# Tuning a minibinder against a YiiX/YebB-like hydrolase

The target is a YiiX/YebB-like N1pC/P60 family cysteine hydrolase from Bacillaceae.

Target sequence: MKILGNSHLQKADIILVKGAYLIDTGIKLITHSQFSHVALVSNPDTMEIIEATPMGVIRNSINQYTGYTSVFRLKTLTTGQAANIVKYAEQQLGKPYDFGEIVHQFLRYIFHVPDNHVEKTRFICSTLVNAAYLSERIKLTKQNLPSPEDIYESTLLTKVADI

Starting binder sequence: MSPRERLRRTLIGLGRLAYRTGVHIVQQARRRYRIFQDEVRAAGGRVPPETIRYMQYNLREALAFAAWLFRVSGALLRAAARL

Structure prediction before any mutation:
């Protein structure tokens, strides 16, 4: 599907993007993924997303992405669950990016370093989305601190569109 | 192309990527901070102190990481120059 209006997005949809931010290029190369960035749809009517970026957790528009963009959905979400997932992400607005987690992802893939305890007051793109779903007790991935590739590989998600 | 030349080109590419990423982070941080300053003005200075602290902290953290990337870039380019 090559064209999406806002009527094809749903609250809490997961957006996977090829090349949104240059810091993401390192993640993409290390994970061998076609996707480097992940965002959460917060308001489908206005094409609004919430994303973790180098300047922290912010609201933005899906229309800013110029690269290959795919929409993924957990089709069993209720309207209430979707609202709570987005509410969790909204509560994280302004919180800092986790530059240390970028280094940890590098170590995990290169040296097979296992996951450890990580403070949930900082996020990279994929850990924000993962945490939002976990707030509704939905575990998208095996990893506690997933990469964008780990989210893409989730068996719970269905691809519903390309933009 | 020789394995040595392939390694040299890889190190140069990674060094340039690290440098460009650092520059991009500085530019994004400056842009986002200017937007924040405009938002504070529009609100008549009525912004929660926690929001101000988060933005200042996020700026410092982003700039510190960019500085680290510039050091990494320099190391990669110097290593390539030895090949």
């Amino acid at each position: 599907m090559k064209i999406l209006g806002n009527s094809h997005l749903q609250k809490a949809d997961i957006i996977l993007v090829k090349g949104a931010y240059l810091i993401d290029t390192g993640i993409k190369l290390i994970t061998h993924s076609q996707f480097s960035h992940v965002a959460l749809v917060s308001n489908p009517d206005t094409m609004e997303i919430i994303e973790a970026t180098p300047m922290g957790v912010i609201r933005n528009s899906i229309n800013q992405y110029t690269g290959y963009t795919s929409v993924f959905r957990l089709k069993t979400l209720t309207t209430g669950q979707a609202a709570n997932i987005v509410k969790y992400a909204e509560q994280q607005l302004g919180k800092p990016y986790d530059f240390g987690e970028i280094v940890h992802q590098f170590l995990r893939y290169i040296f097979h370093v296992p996951d450890n305890h990580v403070e949930k007051t900082r996020f990279i793109c994929s850990t924000l989305v993962n945490a939002a779903y976990l707030s509704e007790r939905i575990k998208l991935t095996k990893q506690n601190l997933p990469s964008p590739e780990d989210i893409y590989e989730s068996t719970l998600l269905t691809k519903v569109a390309d933009i | 192309m020789s394995p040595r030349e392939r390694l040299r080109r890889t190190l140069i590419g990674l060094g340039r990527l690290a440098y460009r990423t650092g520059v991009h982070i500085v530019q994004q941080a400056r842009r986002r901070y200017r937007i924040f300053q405009d938002e504070v003005r529009a609100a008549g200075g009525r912004v929660p102190p926690e929001t101000i602290r988060y933005m200042q902290y996020n700026l410092r953290e982003a700039l510190a990481f960019a500085a680290w990337l510039f050091r990494v870039s320099g190391a990669l380019l110097r290593a390539a120059a030895r090949l």

Nothing here has been measured at the bench: every structure and every effect on binding is a computer prediction.

## Mutant 1: methionine 55 to proline

The binder's Met55, in its second helix, only grazes the target's own Met55. With proline there, the design is predicted to bind worse, so the starting sequence remains the current lead.

The mutant cannot be placed reliably on the target. Proline lacks the backbone NH that a helix needs, so it probably distorts this one.

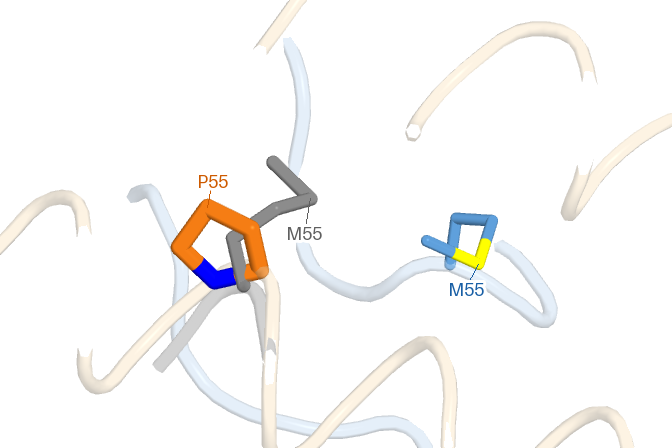
Methionine 55 (gray) to proline (orange), overlaid on the earlier pose, with the target's Met55 in blue. The close-ups each come from a single predicted structure, whose polar contacts are dashed; only those that persist from model to model count as bonds in the text.

## Mutant 2: leucine 17 to phenylalanine

In the binder's first helix, Leu17 rests against the target's Thr25. Phenylalanine outperforms it in silico, and this mutant becomes the current lead.

The ring lies against the target's Leu22 and Gly26, while elsewhere the binder's Leu59 gains contact with the target's Met55. Glycine has no side chain, so it may leave room that a broad ring fills better than leucine.

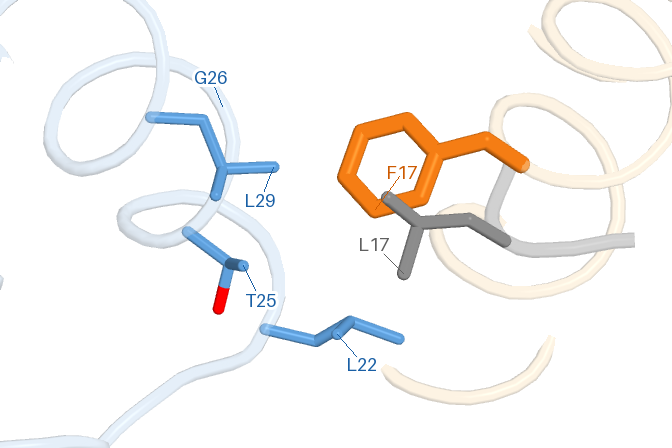
Leucine 17 to phenylalanine, with the target's Leu22, Thr25, Gly26 and Leu29.

## Mutant 3: leucine 59 to lysine

Leu59, in the binder's second helix, now leans on the target's Met55. The predicted effect of lysine is strongly negative, and leucine stays.

No convincing bound arrangement emerges. A likely cause is the cost of burying a charge against methionine's greasy side chain.

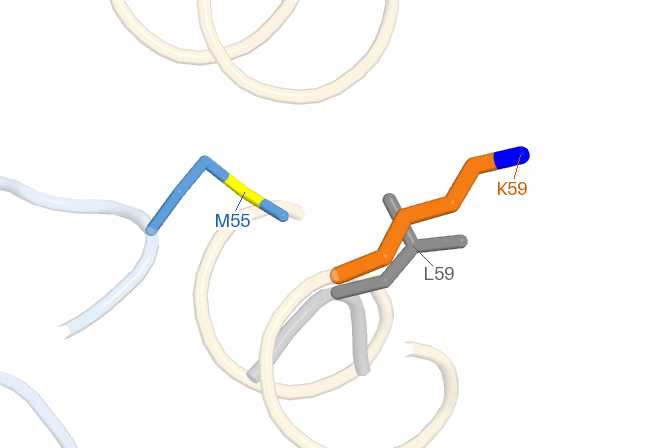
Leucine 59 to lysine, superimposed on the earlier pose beside the target's Met55.

## Mutant 4: phenylalanine 65 to serine

Farther along the second helix, the binder's Phe65 nestles against the target's Ile23 and Phe99. Serine is computed to be highly unfavorable and is dropped.

The binder's placement becomes uncertain, presumably because a small polar side chain leaves this hydrophobic patch uncovered.

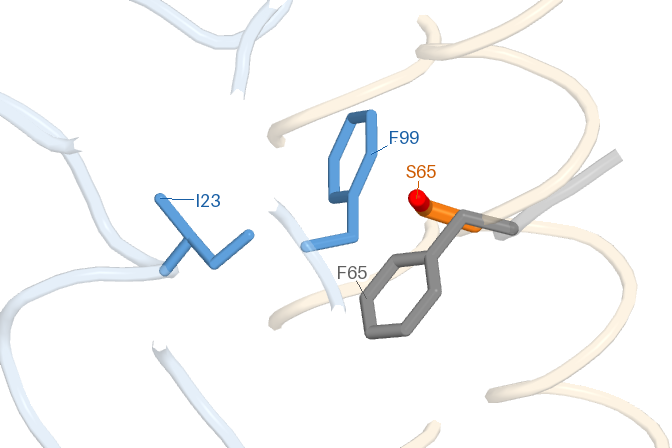
Phenylalanine 65 to serine, overlaid on the earlier pose with the target's Ile23 and Phe99.

## Mutant 5: asparagine 58 to serine

From the binder's second helix, Asn58 hydrogen-bonds to the target's backbone at Met55 and Gly94 and sits against its Met55 and Pro96. The serine mutant is predicted to bind far worse, so the current lead stands.

There is no dependable model of this complex. Serine can form hydrogen bonds too, but is probably too short to bridge the two target loops.

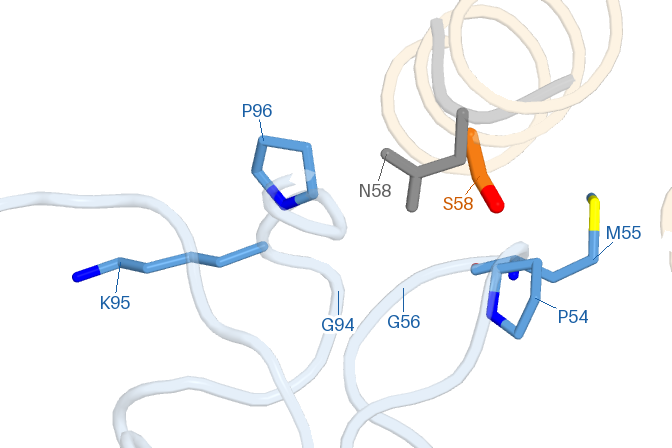
Asparagine 58 to serine, set on the earlier pose among target residues including Met55, Gly94 and Pro96.

## Mutant 6: alanine 62 to leucine

The binder's Ala62, also in the second helix, lightly brushes the target's Pro54, Met55 and Phe99. Leucine underperforms in silico and is not kept.

The binder docks differently, and Leu62 finds no consistent partner. This suggests that the original arrangement has too little room for a bulky side chain here.

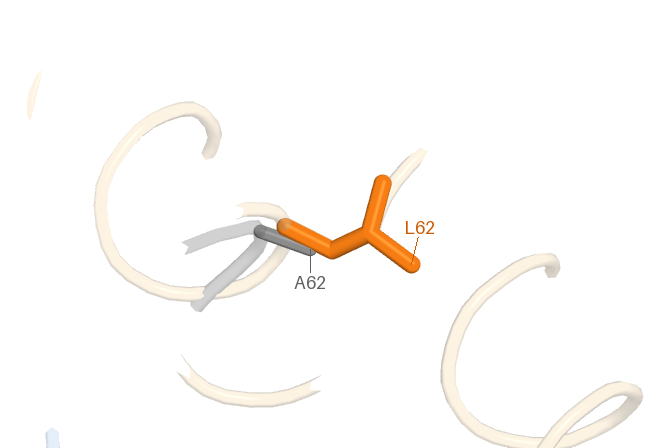
Alanine 62 to leucine, with the old binder overlaid on the new pose and no target residue near enough to draw.

## Mutant 7: phenylalanine 65 to aspartate

This change puts an acid where the binder's Phe65 meets the target's Ile23 and Phe99. Predicted binding is much worse, and phenylalanine remains.

The mutant has no well-defined position on the target. Aspartate likely sacrifices the ring's broad contact while bringing a charge to a nonpolar surface.

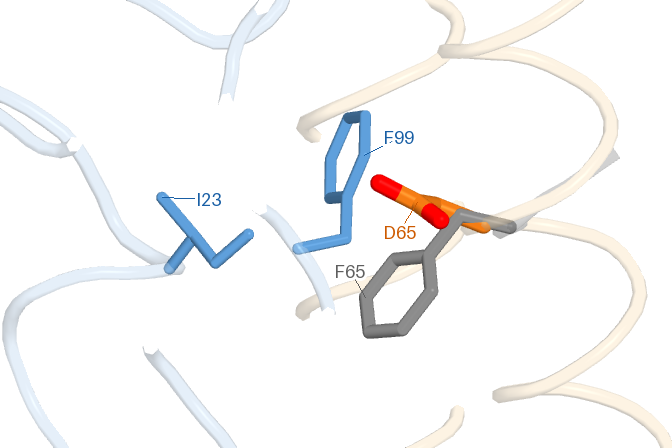
Phenylalanine 65 to aspartate, superimposed on the earlier pose with the target's Ile23 and Phe99.

## Mutant 8: tryptophan 68 to phenylalanine

Trp68, in the binder's second helix, makes no lasting contact with the target. The predicted effect of phenylalanine is roughly neutral, and the current lead keeps tryptophan.

The smaller ring does not engage the target either, which is probably why the swap matters so little.

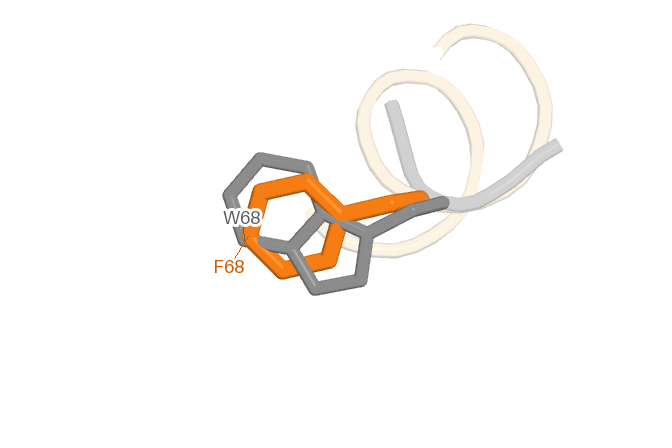
Tryptophan 68 to phenylalanine, with no target residue close enough to show.

## Mutant 9: glutamine 28 to histidine

The binder's Gln28, in the first helix, skims the target's Tyr21 and Met55. Histidine is computed to be favorable and joins Phe17 in the current lead.

His28 fits against the target's Tyr21, Thr53, Pro54 and Met55 and hydrogen-bonds to Thr53. The binder's Tyr54 also picks up contact with the target's Lys95. Histidine plausibly suits this site because it combines a flat packing surface with nitrogens for hydrogen bonding.

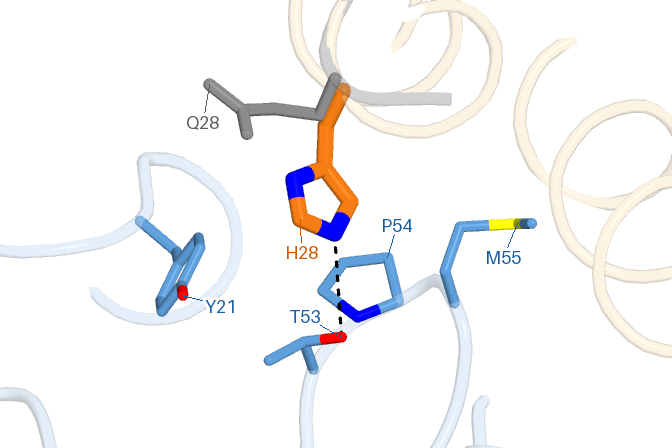
Glutamine 28 to histidine, with the target's Tyr21, Thr53, Pro54 and Met55.

## Mutant 10: asparagine 58 to phenylalanine

Here an aromatic ring replaces the binder amide that links the target's backbone at Met55 and Gly94. The mutant underperforms badly in silico and is set aside.

No trustworthy docking is found. Phenylalanine cannot make those hydrogen bonds, and its bulk may also crowd the loops.

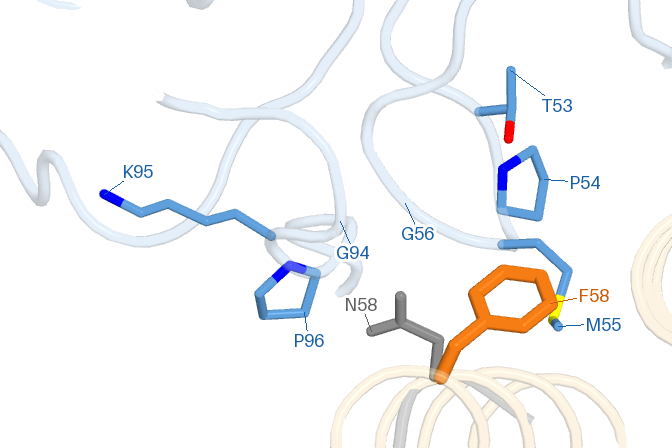
Asparagine 58 to phenylalanine, overlaid on the earlier pose with the target's Thr53 through Gly56 and Gly94 through Pro96.

## Mutant 11: phenylalanine 65 to leucine

Leucine offers the target's Ile23 and Phe99 a different hydrophobic partner from the binder's Phe65. The change has a large negative predicted effect, leaving the current lead as it is.

The binder shifts to another pose, in which Leu65 has no stable hold on the target. Being hydrophobic is apparently not enough: the patch seems to need the ring's size and shape.

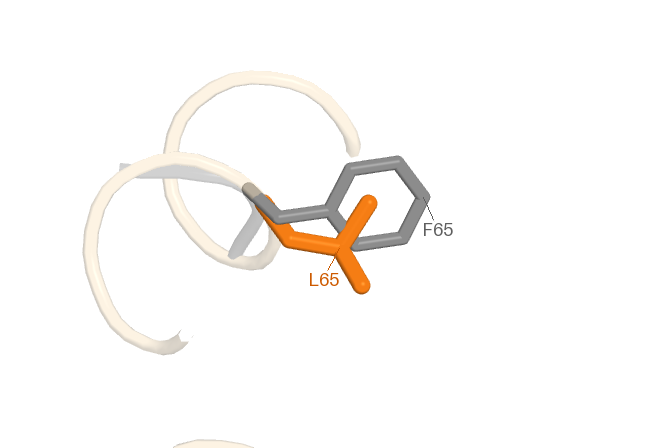
Phenylalanine 65 to leucine, with the old binder set on the new pose and no target residue within drawing range.

## Mutant 12: alanine 62 to glycine

This change removes the methyl group of the binder's Ala62, which just reaches the target's Pro54, Met55 and Phe99. Glycine is computed to be very unfavorable, so alanine is retained.

The modelled complex is too uncertain to read. Glycine may loosen the helix and leave a small gap, in a space where leucine seems too large.

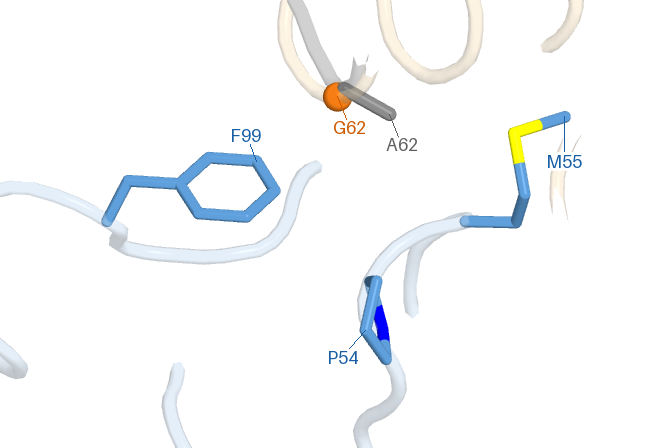
Alanine 62 to glycine, superimposed on the earlier pose with the target's Pro54, Met55 and Phe99.

## Mutant 13: glutamate 61 to isoleucine

Glu61, in the binder's second helix, forms a salt bridge with the target's Arg122 in the starting design, but has only glancing contact with Arg122 and Phe99 in the current lead. With isoleucine, the design is predicted to bind far worse, and glutamate stays.

The mutant settles into no clear pose. Such light contacts do not explain so large a loss, though removing a negative charge near the arginine may contribute.

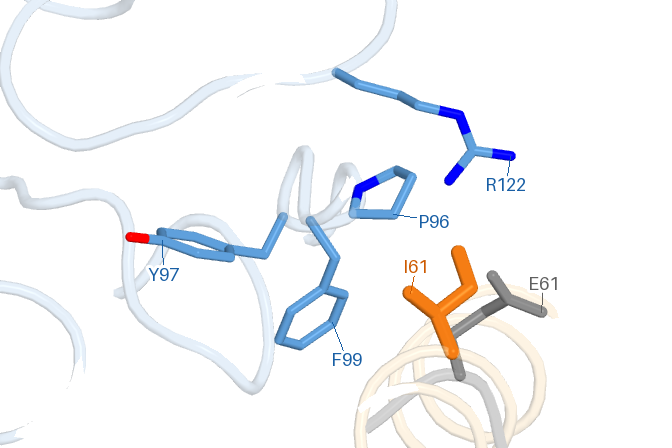
Glutamate 61 to isoleucine, overlaid on the earlier pose with the target's Pro96, Tyr97, Phe99 and Arg122.

## Mutant 14: asparagine 58 to methionine

A flexible, nonpolar chain takes the place of the binder's Asn58, which bonds to the backbone of the target's Met55 and Gly94. In silico, it underperforms by a wide margin and is discarded.

Its position on the target is unresolved. Together with serine and phenylalanine, this points to a need for asparagine's particular hydrogen-bonding geometry.

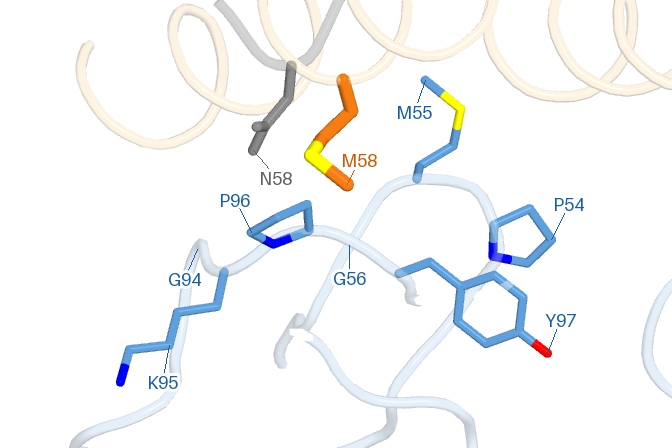
Asparagine 58 to methionine, with the target's Pro54 through Gly56 and Gly94 through Tyr97.

## Mutant 15: tyrosine 54 to glutamine

In the second helix, the binder's Tyr54 lies against the target's Gly94 and Lys95. The predicted effect of glutamine is positive, and the change enters the current lead.

Gln54 makes only faint contact with the target's Gly94 and Pro96, so its contacts do not explain the gain. Perhaps a slimmer side chain lets its neighbors settle more comfortably against this loop.

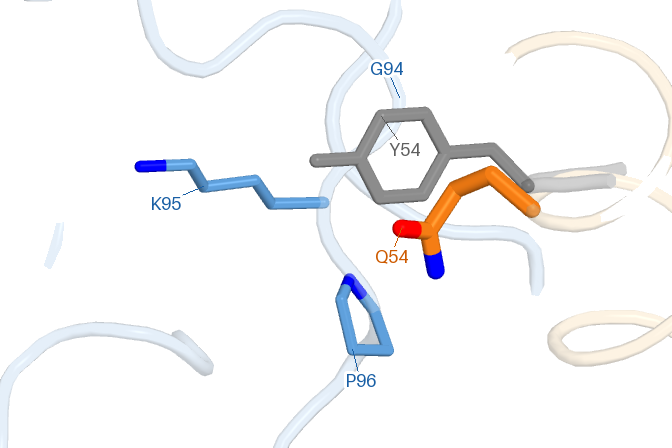
Tyrosine 54 to glutamine, with the target's Gly94, Lys95 and Pro96.

## What this target wants from a binder

The best design overall is mutant 15, which combines leucine 17 to phenylalanine, glutamine 28 to histidine and tyrosine 54 to glutamine. It is predicted to bind far better than the start.

Final sequence: MSPRERLRRTLIGLGRFAYRTGVHIVQHARRRYRIFQDEVRAAGGRVPPETIRQMQYNLREALAFAAWLFRVSGALLRAAARL

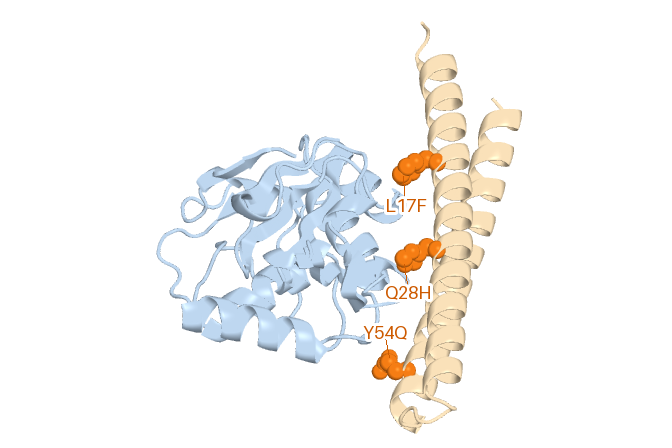
The whole final complex, with the target in pale blue, the binder in pale orange and the changed side chains as orange spheres.

On the binder's first helix, the predictions favor two rings. Phe17 covers the target's Thr25 and Gly26 in the final model, and His28 pairs close packing with a hydrogen bond to the target's Thr53. Between them, the binder's Thr21 and His24 meet the target's stretch from Tyr21 to Ile23. The target's Met55 is a hub for both helices, surrounded by the binder's His28, Ala29, Arg32, Tyr33, Asn58 and Leu59.

On the second helix, the predictions favor asparagine at 58 to bridge two target loops, hydrophobic leucine at 59, compact alanine at 62, and phenylalanine at 65 against the target's Ile23 and Phe99. They also favor glutamate at 61, which in the final model forms a salt bridge with the target's Arg122, alongside a hydrogen bond from the binder's Tyr57. Position 54 prefers glutamine to tyrosine despite making less contact, and position 68 accepts either ring tried.

The predictions argue against proline at 55, lysine at 59, isoleucine at 61, glycine or extra bulk at 62, and giving up either the amide of Asn58 or the ring of Phe65.